# Side-chain changes in a minibinder against a bacterial VOC domain-containing protein

Target sequence: MGAPVLQPEMLCQVGFVVHDVVATARKYAEAFGFPMPEIIQTPGFDKARTTVGGVPSEATARLAFFQTGQLVVELIEPDETPSVWRDFLDRNGEGVHHIAFRVADTKATEARLAQEGIAALQQGLFVDGSGMYSYLDTAPQLGVMIELLETFGKKS

Starting binder sequence: NARLRRLIRIARRQVRRVAQIAREEGKSRSEIKEIVRRILKVFRDHFIKKFGRGSEEVIEARAALERIAVEFGGLDDDELDFLDLDD

Here is the predicted structure of the unmutated complex.
């Protein structure tokens, strides 16, 4: 069999969806000795270019990131707009939403995975425009959603 | 229902803002109508998931989404079948 498009060394993040990112981040900081992280508000479609189901979306979220040395831990508090985050929170409550892989080329990776019947559910730009994310429809098969993360301008 | 009204306001804002951005980017009237149809279907499906297909909330939401399509999406009254609840 040929080499998989997503390989173990690309894994870089675990993400949680939560009701209140400030309250949860404070609990992480206290429980594990992290400094309290900055809370980051994502912008709307005009800047983030978010798509949900391939459709322009105003979905936003508040984010917190913990750098653990081995993985980034991300906490996501979504707004009420339909999104992969809001859908998860409504259905499951708080919990592990995704694991993320760093990729060189999101569109190429999506095309390879689409040949295997795996669709992108939501895409958008990072808050500062330095890269993009894509959430893939993998939870039915793998038990967890997979996210692709790409930083623009890097050559591999 | 306060949550329903909030979601309807969110849908209205999204259609208005996205249609405005699409116009500024030079999209045609027919392209903008298709974008609006797709946005409103996402909200319709979300309302069905959240409230249940036969609920009073979904019936009220459908009417609101139809008004948004006409007011901000440029659709005519006879172009609203995509919001039908019987599929």
């Amino acid at each position: 069999m040929g080499a998989p498009v997503l390989q173990p060394e690309m894994l870089c993040q675990v993400g949680f969806v939560v009701h209140d990112v400030v309250a949860t981040a404070r609990k992480y900081a206290e429980a594990f000795g992290f400094p309290m992280p900055e809370i980051i508000q994502t912008p709307g479609f005009d800047k983030a270019r978010t798509t949900v189901g391939g459709v322009p979306s105003e979905a936003t979220a508040r984010l917190a990131f913990f750098q653990t040395g081995q993985l980034v831990v991300e906490l996501i508090e979504p707004d009420e707009t339909p999104s992969v985050w809001r859908d998860f929170l409504d259905r499951n409550g708080e919990g592990v939403h995704h694991i993320a892989f760093r990729v060189a080329d999101t569109k190429a990776t999506e095309a390879r995975l689409a040949q295997e019947g795996i669709a992108a559910l939501q895409q958008g730009l990072f808050v500062d425009g330095s890269g993009m994310y894509s959430y893939l429809d993998t939870a039915p098969q793998l038990g967890v959603m997979i996210e692709l993360l790409e930083t623009f301008g890097k050559k591999s | 229902n306060a949550r329903l009204r909030r979601l309807i306001r969110i849908a209205r804002r999204q259609v208005r803002r996205v249609a405005q951005i699409a116009r500024e980017e030079g999209k045609s009237r027919s392209e903008i109508k298709e974008i609006v149809r797709r946005i409103l279907k996402v909200f319709r499906d979300h309302f069905i998931k959240k409230f249940g297909r036969g609920s009073e909330e979904v019936i009220e939401a459908r009417a609101a989404l139809e008004r948004i399509a006409v007011e901000f999406g440029g659709l005519d009254d006879d172009e609203l079948d995509f919001l039908d609840l019987d599929d």

The site on the target comprised helical residues (Phe45, Asp46, Arg86, Asp87, Asp90, Arg91) and loop residues (Arg49, Val52, Val55 to Glu58, Glu80 to Pro82). The 87-residue binder met it with helix 1, which included positions 3 to 25, and helix 2, which included positions 32 to 50.

No binder was made or assayed; all structures and outcomes were computed. Each variant was compared with the parent sequence, the best design so far, which was kept unless stated otherwise. Changed residues belong to the binder, and their contact partners to the target.

## Valine 18 to threonine, lysine 50 to histidine

Val18 lay against target Pro56, and Lys50 formed a salt bridge with Asp90. The changes seemed to hurt predicted binding badly. Thr18 still met Pro56, while His50 only grazed Asp90. A hydroxyl may have been unwelcome beside the nonpolar proline ring.

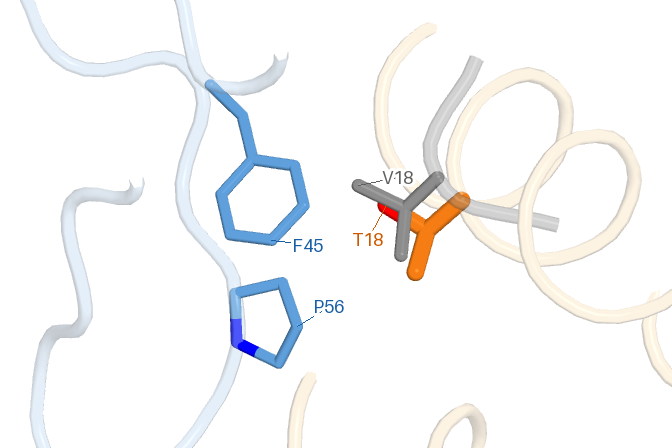
Valine 18 to threonine near Phe45 and Pro56, with old side chain gray, new orange and target residues blue. These views use one predicted model apiece and draw its polar contacts as dashes; the description keeps to bonds found in a majority of the models.

## Isoleucine 10 to tyrosine, isoleucine 21 to arginine

Ile10 contacted target Glu80 and Thr81, and Ile21 contacted Phe45 and Asp46. Together, the changes amounted to a large predicted loss. Tyr10 lost Thr81. Arg21 paired with Asp46 and Glu58 but approached target Arg49, whose bridge to binder Glu25 disappeared. Bulk and charge repulsion may have outweighed the new pairings.

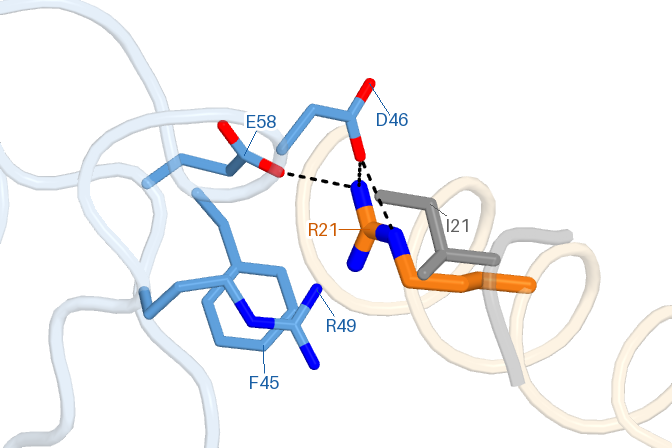
Isoleucine 21 to arginine, with target Phe45, Asp46, Arg49 and Glu58.

## Arginine 6 to lysine, glutamate 25 to aspartate, isoleucine 39 to valine

Arg6 and Glu25 formed salt bridges with target Glu80 and Arg49, respectively; Ile39 touched Val55. For predicted binding, the combination was strongly detrimental. Lys6 and Val39 kept their partners, but Asp25 lost its own, and packing thinned elsewhere. Shorter side chains perhaps fitted less snugly.

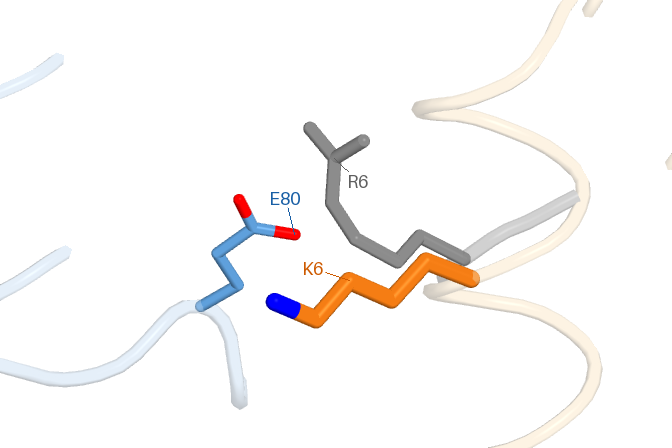
Arginine 6 to lysine, with target Glu80.

## Leucine 7 to lysine, glutamine 14 to arginine

Leu7 rested on target Glu80, while Gln14 touched Ser57 and Glu58 and hydrogen-bonded to the backbone of Pro56 and Glu58. The variant's modelled grip loosened sharply. No reliable bound arrangement emerged, leaving the cause unresolved.

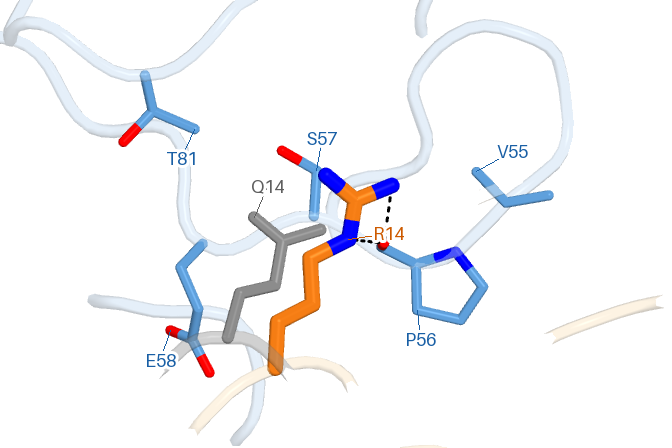
Glutamine 14 to arginine, with target Val55 to Glu58 and Thr81.

## Arginine 6 to lysine, arginine 13 to methionine, lysine 50 to valine

Arg6 paired with target Glu80 and Lys50 with Asp90; Arg13 skimmed Glu58. The changes seemed to do little to predicted binding. Lys6 retained its bridge, Met13 made no lasting contact, and Val50 scarcely reached Asp90. Binder Arg3 picked up that aspartate, possibly compensating.

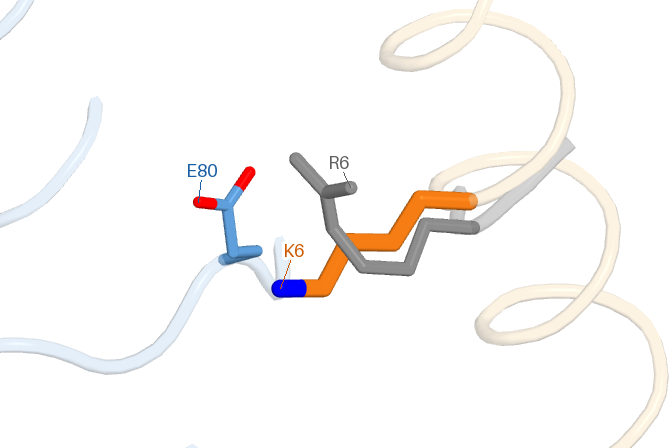
Arginine 6 to lysine, with target Glu80.

## Glutamate 25 to aspartate, lysine 50 to phenylalanine

Glu25 and Lys50 neutralized target Arg49 and Asp90, respectively. The result was a clear predicted loss. Asp25 kept the bridge this time, Phe50 lay against Asp90, and binder Arg3 gained salt bridges. These contacts did not readily explain the decline.

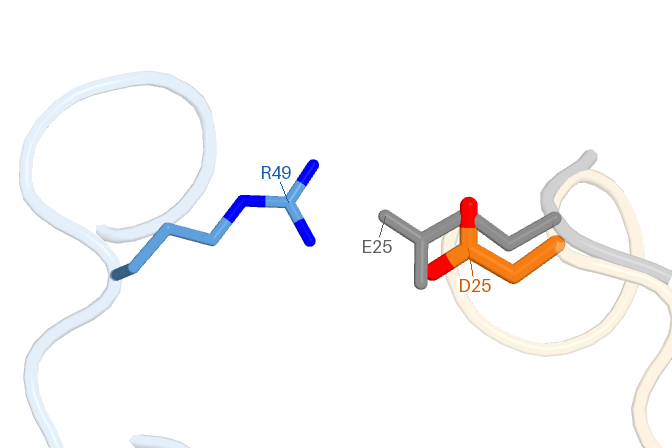
Glutamate 25 to aspartate, with target Arg49.

## Isoleucine 10 to tyrosine, isoleucine 21 to leucine, lysine 50 to arginine

Ile10 touched target Glu80 and Thr81, Ile21 touched Phe45 and Asp46, and Lys50 bridged to Asp90. For computed binding, the set was very harmful. Arg50 preserved the bridge, but Tyr10 again lost Thr81 and Leu21 lost Phe45, suggesting that helix 1 was seated less well.

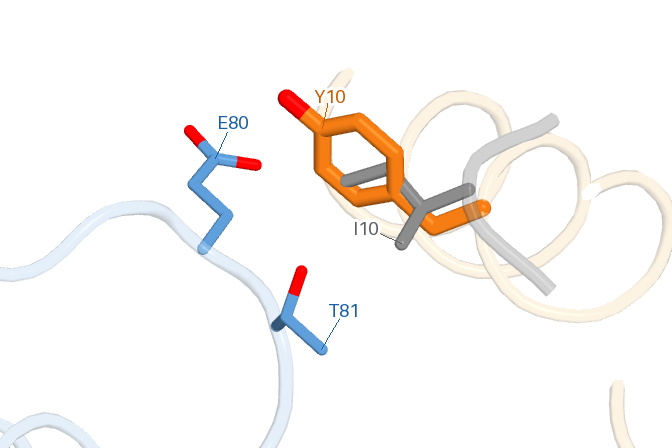
Isoleucine 10 to tyrosine, with target Glu80 and Thr81.

## Arginine 3 to leucine, glutamine 14 to serine

Arg3 had no stable partner, whereas Gln14 hydrogen-bonded to the target backbone at Pro56 and Glu58. The modelled grip tightened, and this variant became the parent sequence. Leu3 brushed Glu80, and Ser14 touched Glu58 without those hydrogen bonds. The contacts offered no clear explanation, although a smaller residue might have let the loop settle.

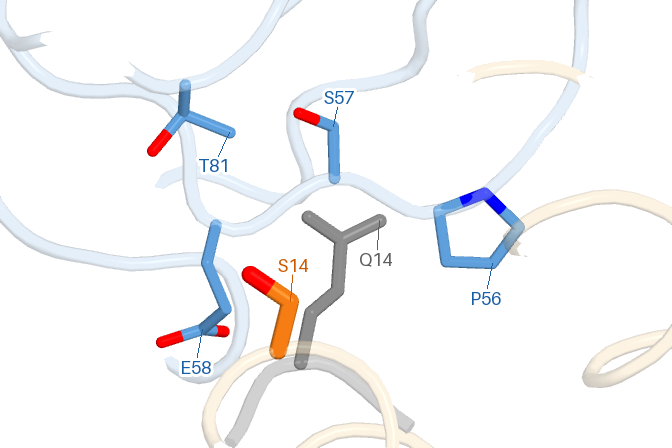
Glutamine 14 to serine, with target Pro56 to Glu58 and Thr81.

## Arginine 17 to leucine, glutamate 25 to methionine, arginine 38 to glutamate

Arg17 paired with target Glu58 and Glu25 with Arg49; Arg38 touched Val55 and bonded to the Gly54 backbone. The changes appeared to weaken predicted binding greatly. Leu17 and Glu38 kept only packing, and Met25 hardly reached Arg49. Losing these polar interactions together was probably costly.

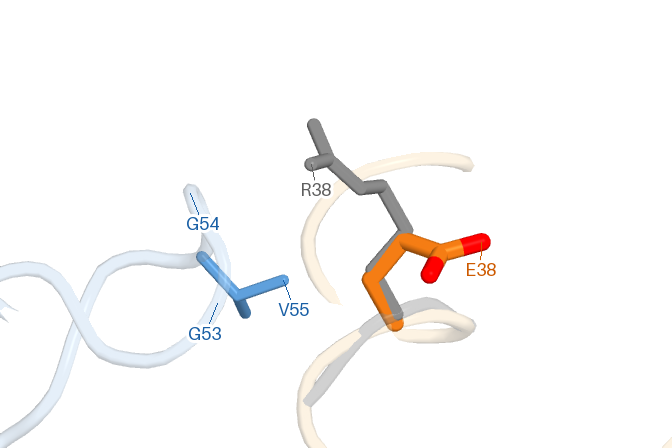
Arginine 38 to glutamate, with target Gly53 to Val55.

## Arginine 17 to leucine, isoleucine 21 to serine, lysine 49 to arginine

Arg17 and Lys49 bridged to target Glu58 and Asp87, respectively, and Ile21 covered Phe45 and Asp46. This proved a loss for predicted binding. Arg49 of the binder kept its bridge, Leu17 merely touched Glu58, and Ser21 reached only Phe45. Serine plausibly offered that ring too little nonpolar surface.

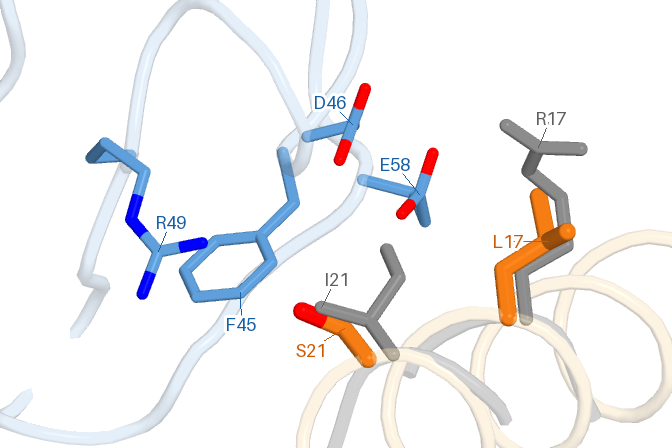
Isoleucine 21 to serine and arginine 17 to leucine, with target Phe45, Asp46, Arg49 and Glu58.

## Leucine 3 to methionine, arginine 17 to histidine, valine 18 to lysine

Leu3 grazed target Glu80, Arg17 paired with Glu58, and Val18 met Pro56. For predicted binding, the changes were severely detrimental. The complex could not be modelled with confidence; burying a lysine charge against Pro56 was one possible cause.

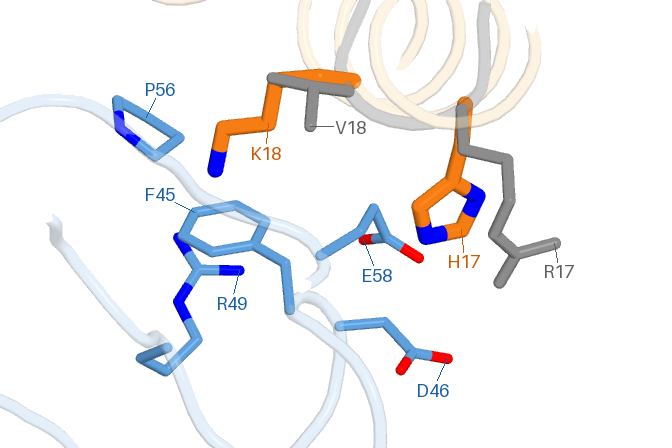
Arginine 17 to histidine and valine 18 to lysine, overlaid on the parent's pose, with target Phe45, Asp46, Arg49, Pro56 and Glu58.

## Valine 18 to isoleucine, isoleucine 32 to valine, arginine 38 to glycine

Val18 touched target Pro56, Ile32 had no regular partner, and Arg38 engaged Gly54 and Val55. The computed grip tightened, making this variant the parent sequence. Ile18 reached Phe45, Pro56, Ser57 and Glu58, while Val32 stayed clear and Gly38 barely met Val55. Fuller nonpolar packing at position 18 was the likeliest contributor, though it was not tested alone.

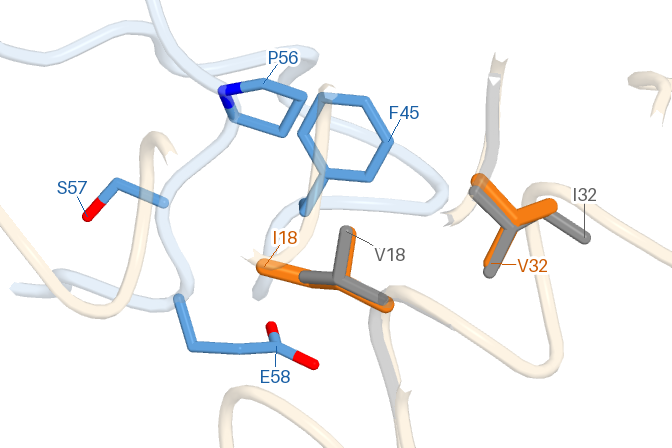
Valine 18 to isoleucine and isoleucine 32 to valine, with target Phe45 and Pro56 to Glu58.

## Glycine 38 to tyrosine, phenylalanine 43 to isoleucine, lysine 50 to asparagine

Gly38 skimmed target Val55, Phe43 lay on Pro82, and Lys50 paired with Asp90. The changes seemed to hurt predicted binding greatly. Tyr38 packed against Val55, but Ile43 and Asn50 lost their partners, and binder Val42 left Pro82. Aromatic rings pack well on proline, so removing Phe43 may have unseated helix 2.

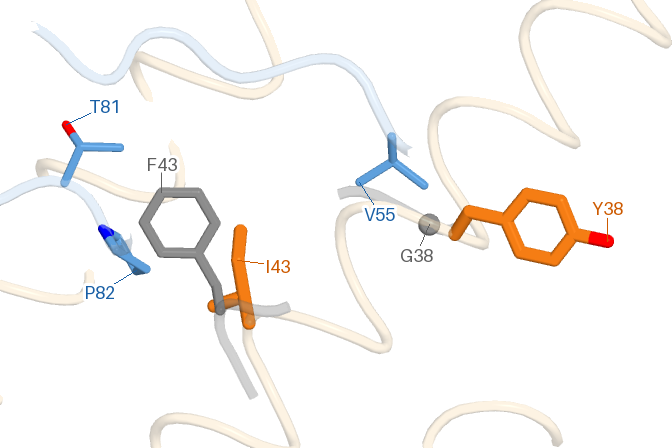
Phenylalanine 43 to isoleucine and glycine 38 to tyrosine, with target Val55, Thr81 and Pro82.

## Arginine 6 to lysine, arginine 17 to tyrosine

Arg6 and Arg17 formed salt bridges with target Glu80 and Glu58, respectively. The pair made little difference to predicted binding. Both replacements touched the same glutamates without bridging, suggesting that packing could suffice here.

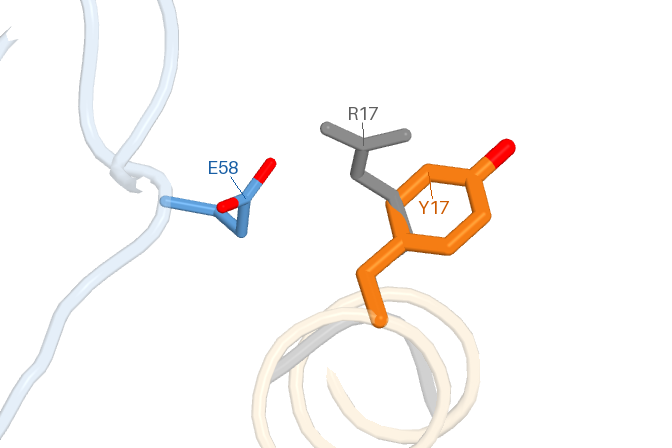
Arginine 17 to tyrosine, with target Glu58.

## Isoleucine 18 to leucine, lysine 49 to arginine

Ile18 contacted target Phe45 and Pro56 to Glu58; Lys49 paired with Asp87, near Arg91. For predicted binding, the changes were about neutral. Both replacements preserved the packing or bridge, as might be expected from their similar chemistry.

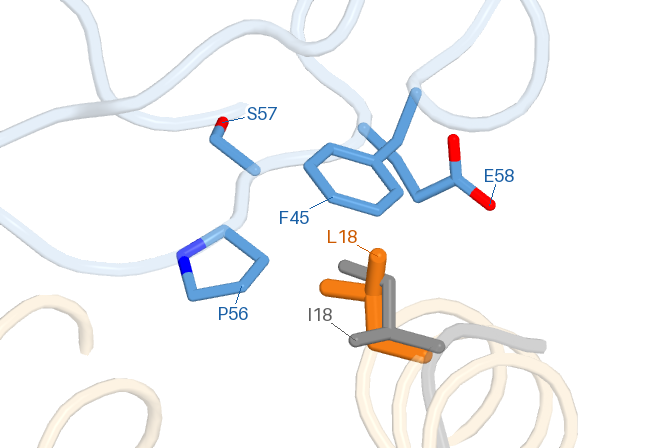
Isoleucine 18 to leucine, with target Phe45 and Pro56 to Glu58.

## Serine 14 to arginine, isoleucine 39 to valine, histidine 46 to valine

Ser14 touched target Glu58, Ile39 grazed Val55 and Pro56, and His46 rested on Pro82 while hydrogen-bonding to Asp87. The modelled grip loosened. Arg14 bonded to Thr81 and Val39 met Val55, but Val46 lost Asp87, and binder Ile10 left Thr81. Crowding by arginine or the missing histidine bond could have been responsible.

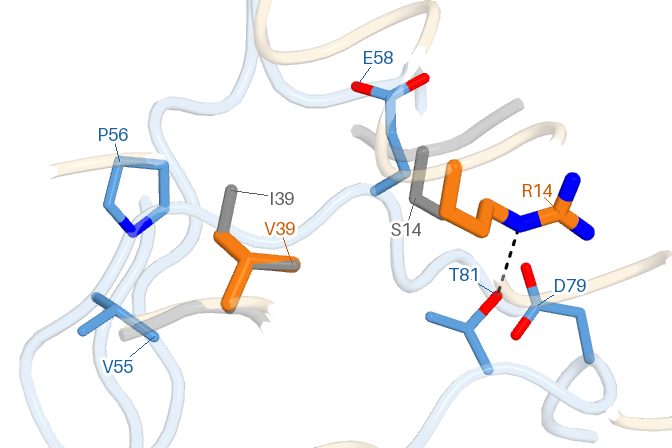
Serine 14 to arginine and isoleucine 39 to valine, with target Val55, Pro56, Glu58, Asp79 and Thr81.

## Valine 42 to lysine, lysine 50 to tyrosine

Val42 sat against target Pro82, and Lys50 bridged to Asp90. The changes appeared to damage predicted binding severely. No dependable complex was obtained, perhaps because a long, charged side chain suited the proline contact poorly.

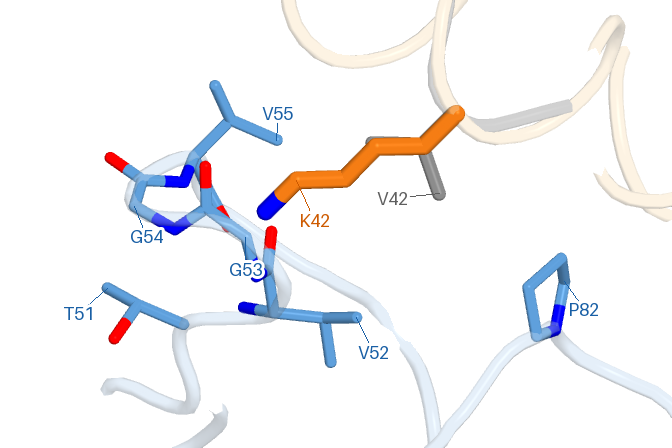
Valine 42 to lysine, overlaid on the parent's pose, with target Thr51 to Val55 and Pro82.

## Leucine 3 to asparagine, isoleucine 21 to phenylalanine, lysine 49 to arginine

Leu3 brushed target Glu80, Ile21 covered Phe45 and Asp46, and Lys49 paired with Asp87. Predicted binding was essentially unchanged. Asn3 made no lasting contact, Phe21 kept both partners and added target Arg49, and binder Arg49 retained the bridge. Position 21 apparently had room for a ring.

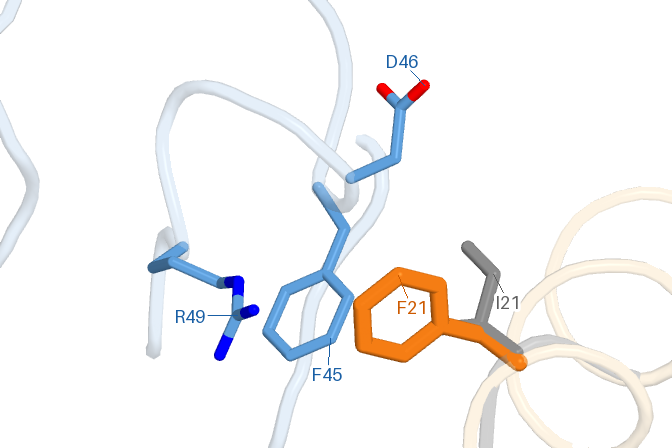
Isoleucine 21 to phenylalanine, with target Phe45, Asp46 and Arg49.

## Final design

Best binder sequence: NALLRRLIRIARRSVRRIAQIAREEGKSRSEVKEIVRGILKVFRDHFIKKFGRGSEEVIEARAALERIAVEFGGLDDDELDFLDLDD

This design carried arginine 3 to leucine, glutamine 14 to serine, valine 18 to isoleucine, isoleucine 32 to valine and arginine 38 to glycine. It was predicted to bind far better than the starting design, with a confidently modelled interface.

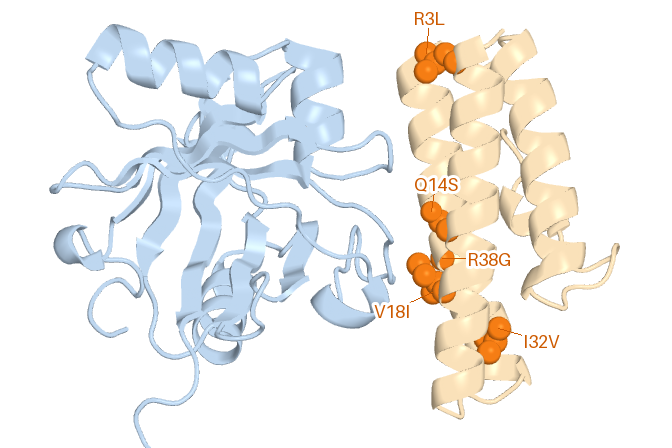
The final complex, with target pale blue, binder pale orange and changed side chains as orange spheres.

## What the predictions favored

Because changes came in groups, individual preferences remained inferences. On binder helix 1, the predictions favored isoleucine or leucine at 18 against target Phe45 and Pro56, isoleucine or phenylalanine at 21 against Phe45, isoleucine at 10 against Thr81, and a small serine at 14. On helix 2, they favored Val42, Phe43 and His46 around target Pro82, with the histidine also bonding to Asp87.

Complementary charges completed the interface: binder Glu25 with target Arg49, and arginine or lysine at 49 with Asp87. The bridges from binder positions 6, 17 and 50 were dispensable in some combinations, as was the side chain at 38.

The choices to avoid, seen only in variants predicted to bind worse, included threonine or lysine at 18, lysine at 42, tyrosine at 10, arginine at 14, aspartate at 25, and arginine, serine or leucine at 21.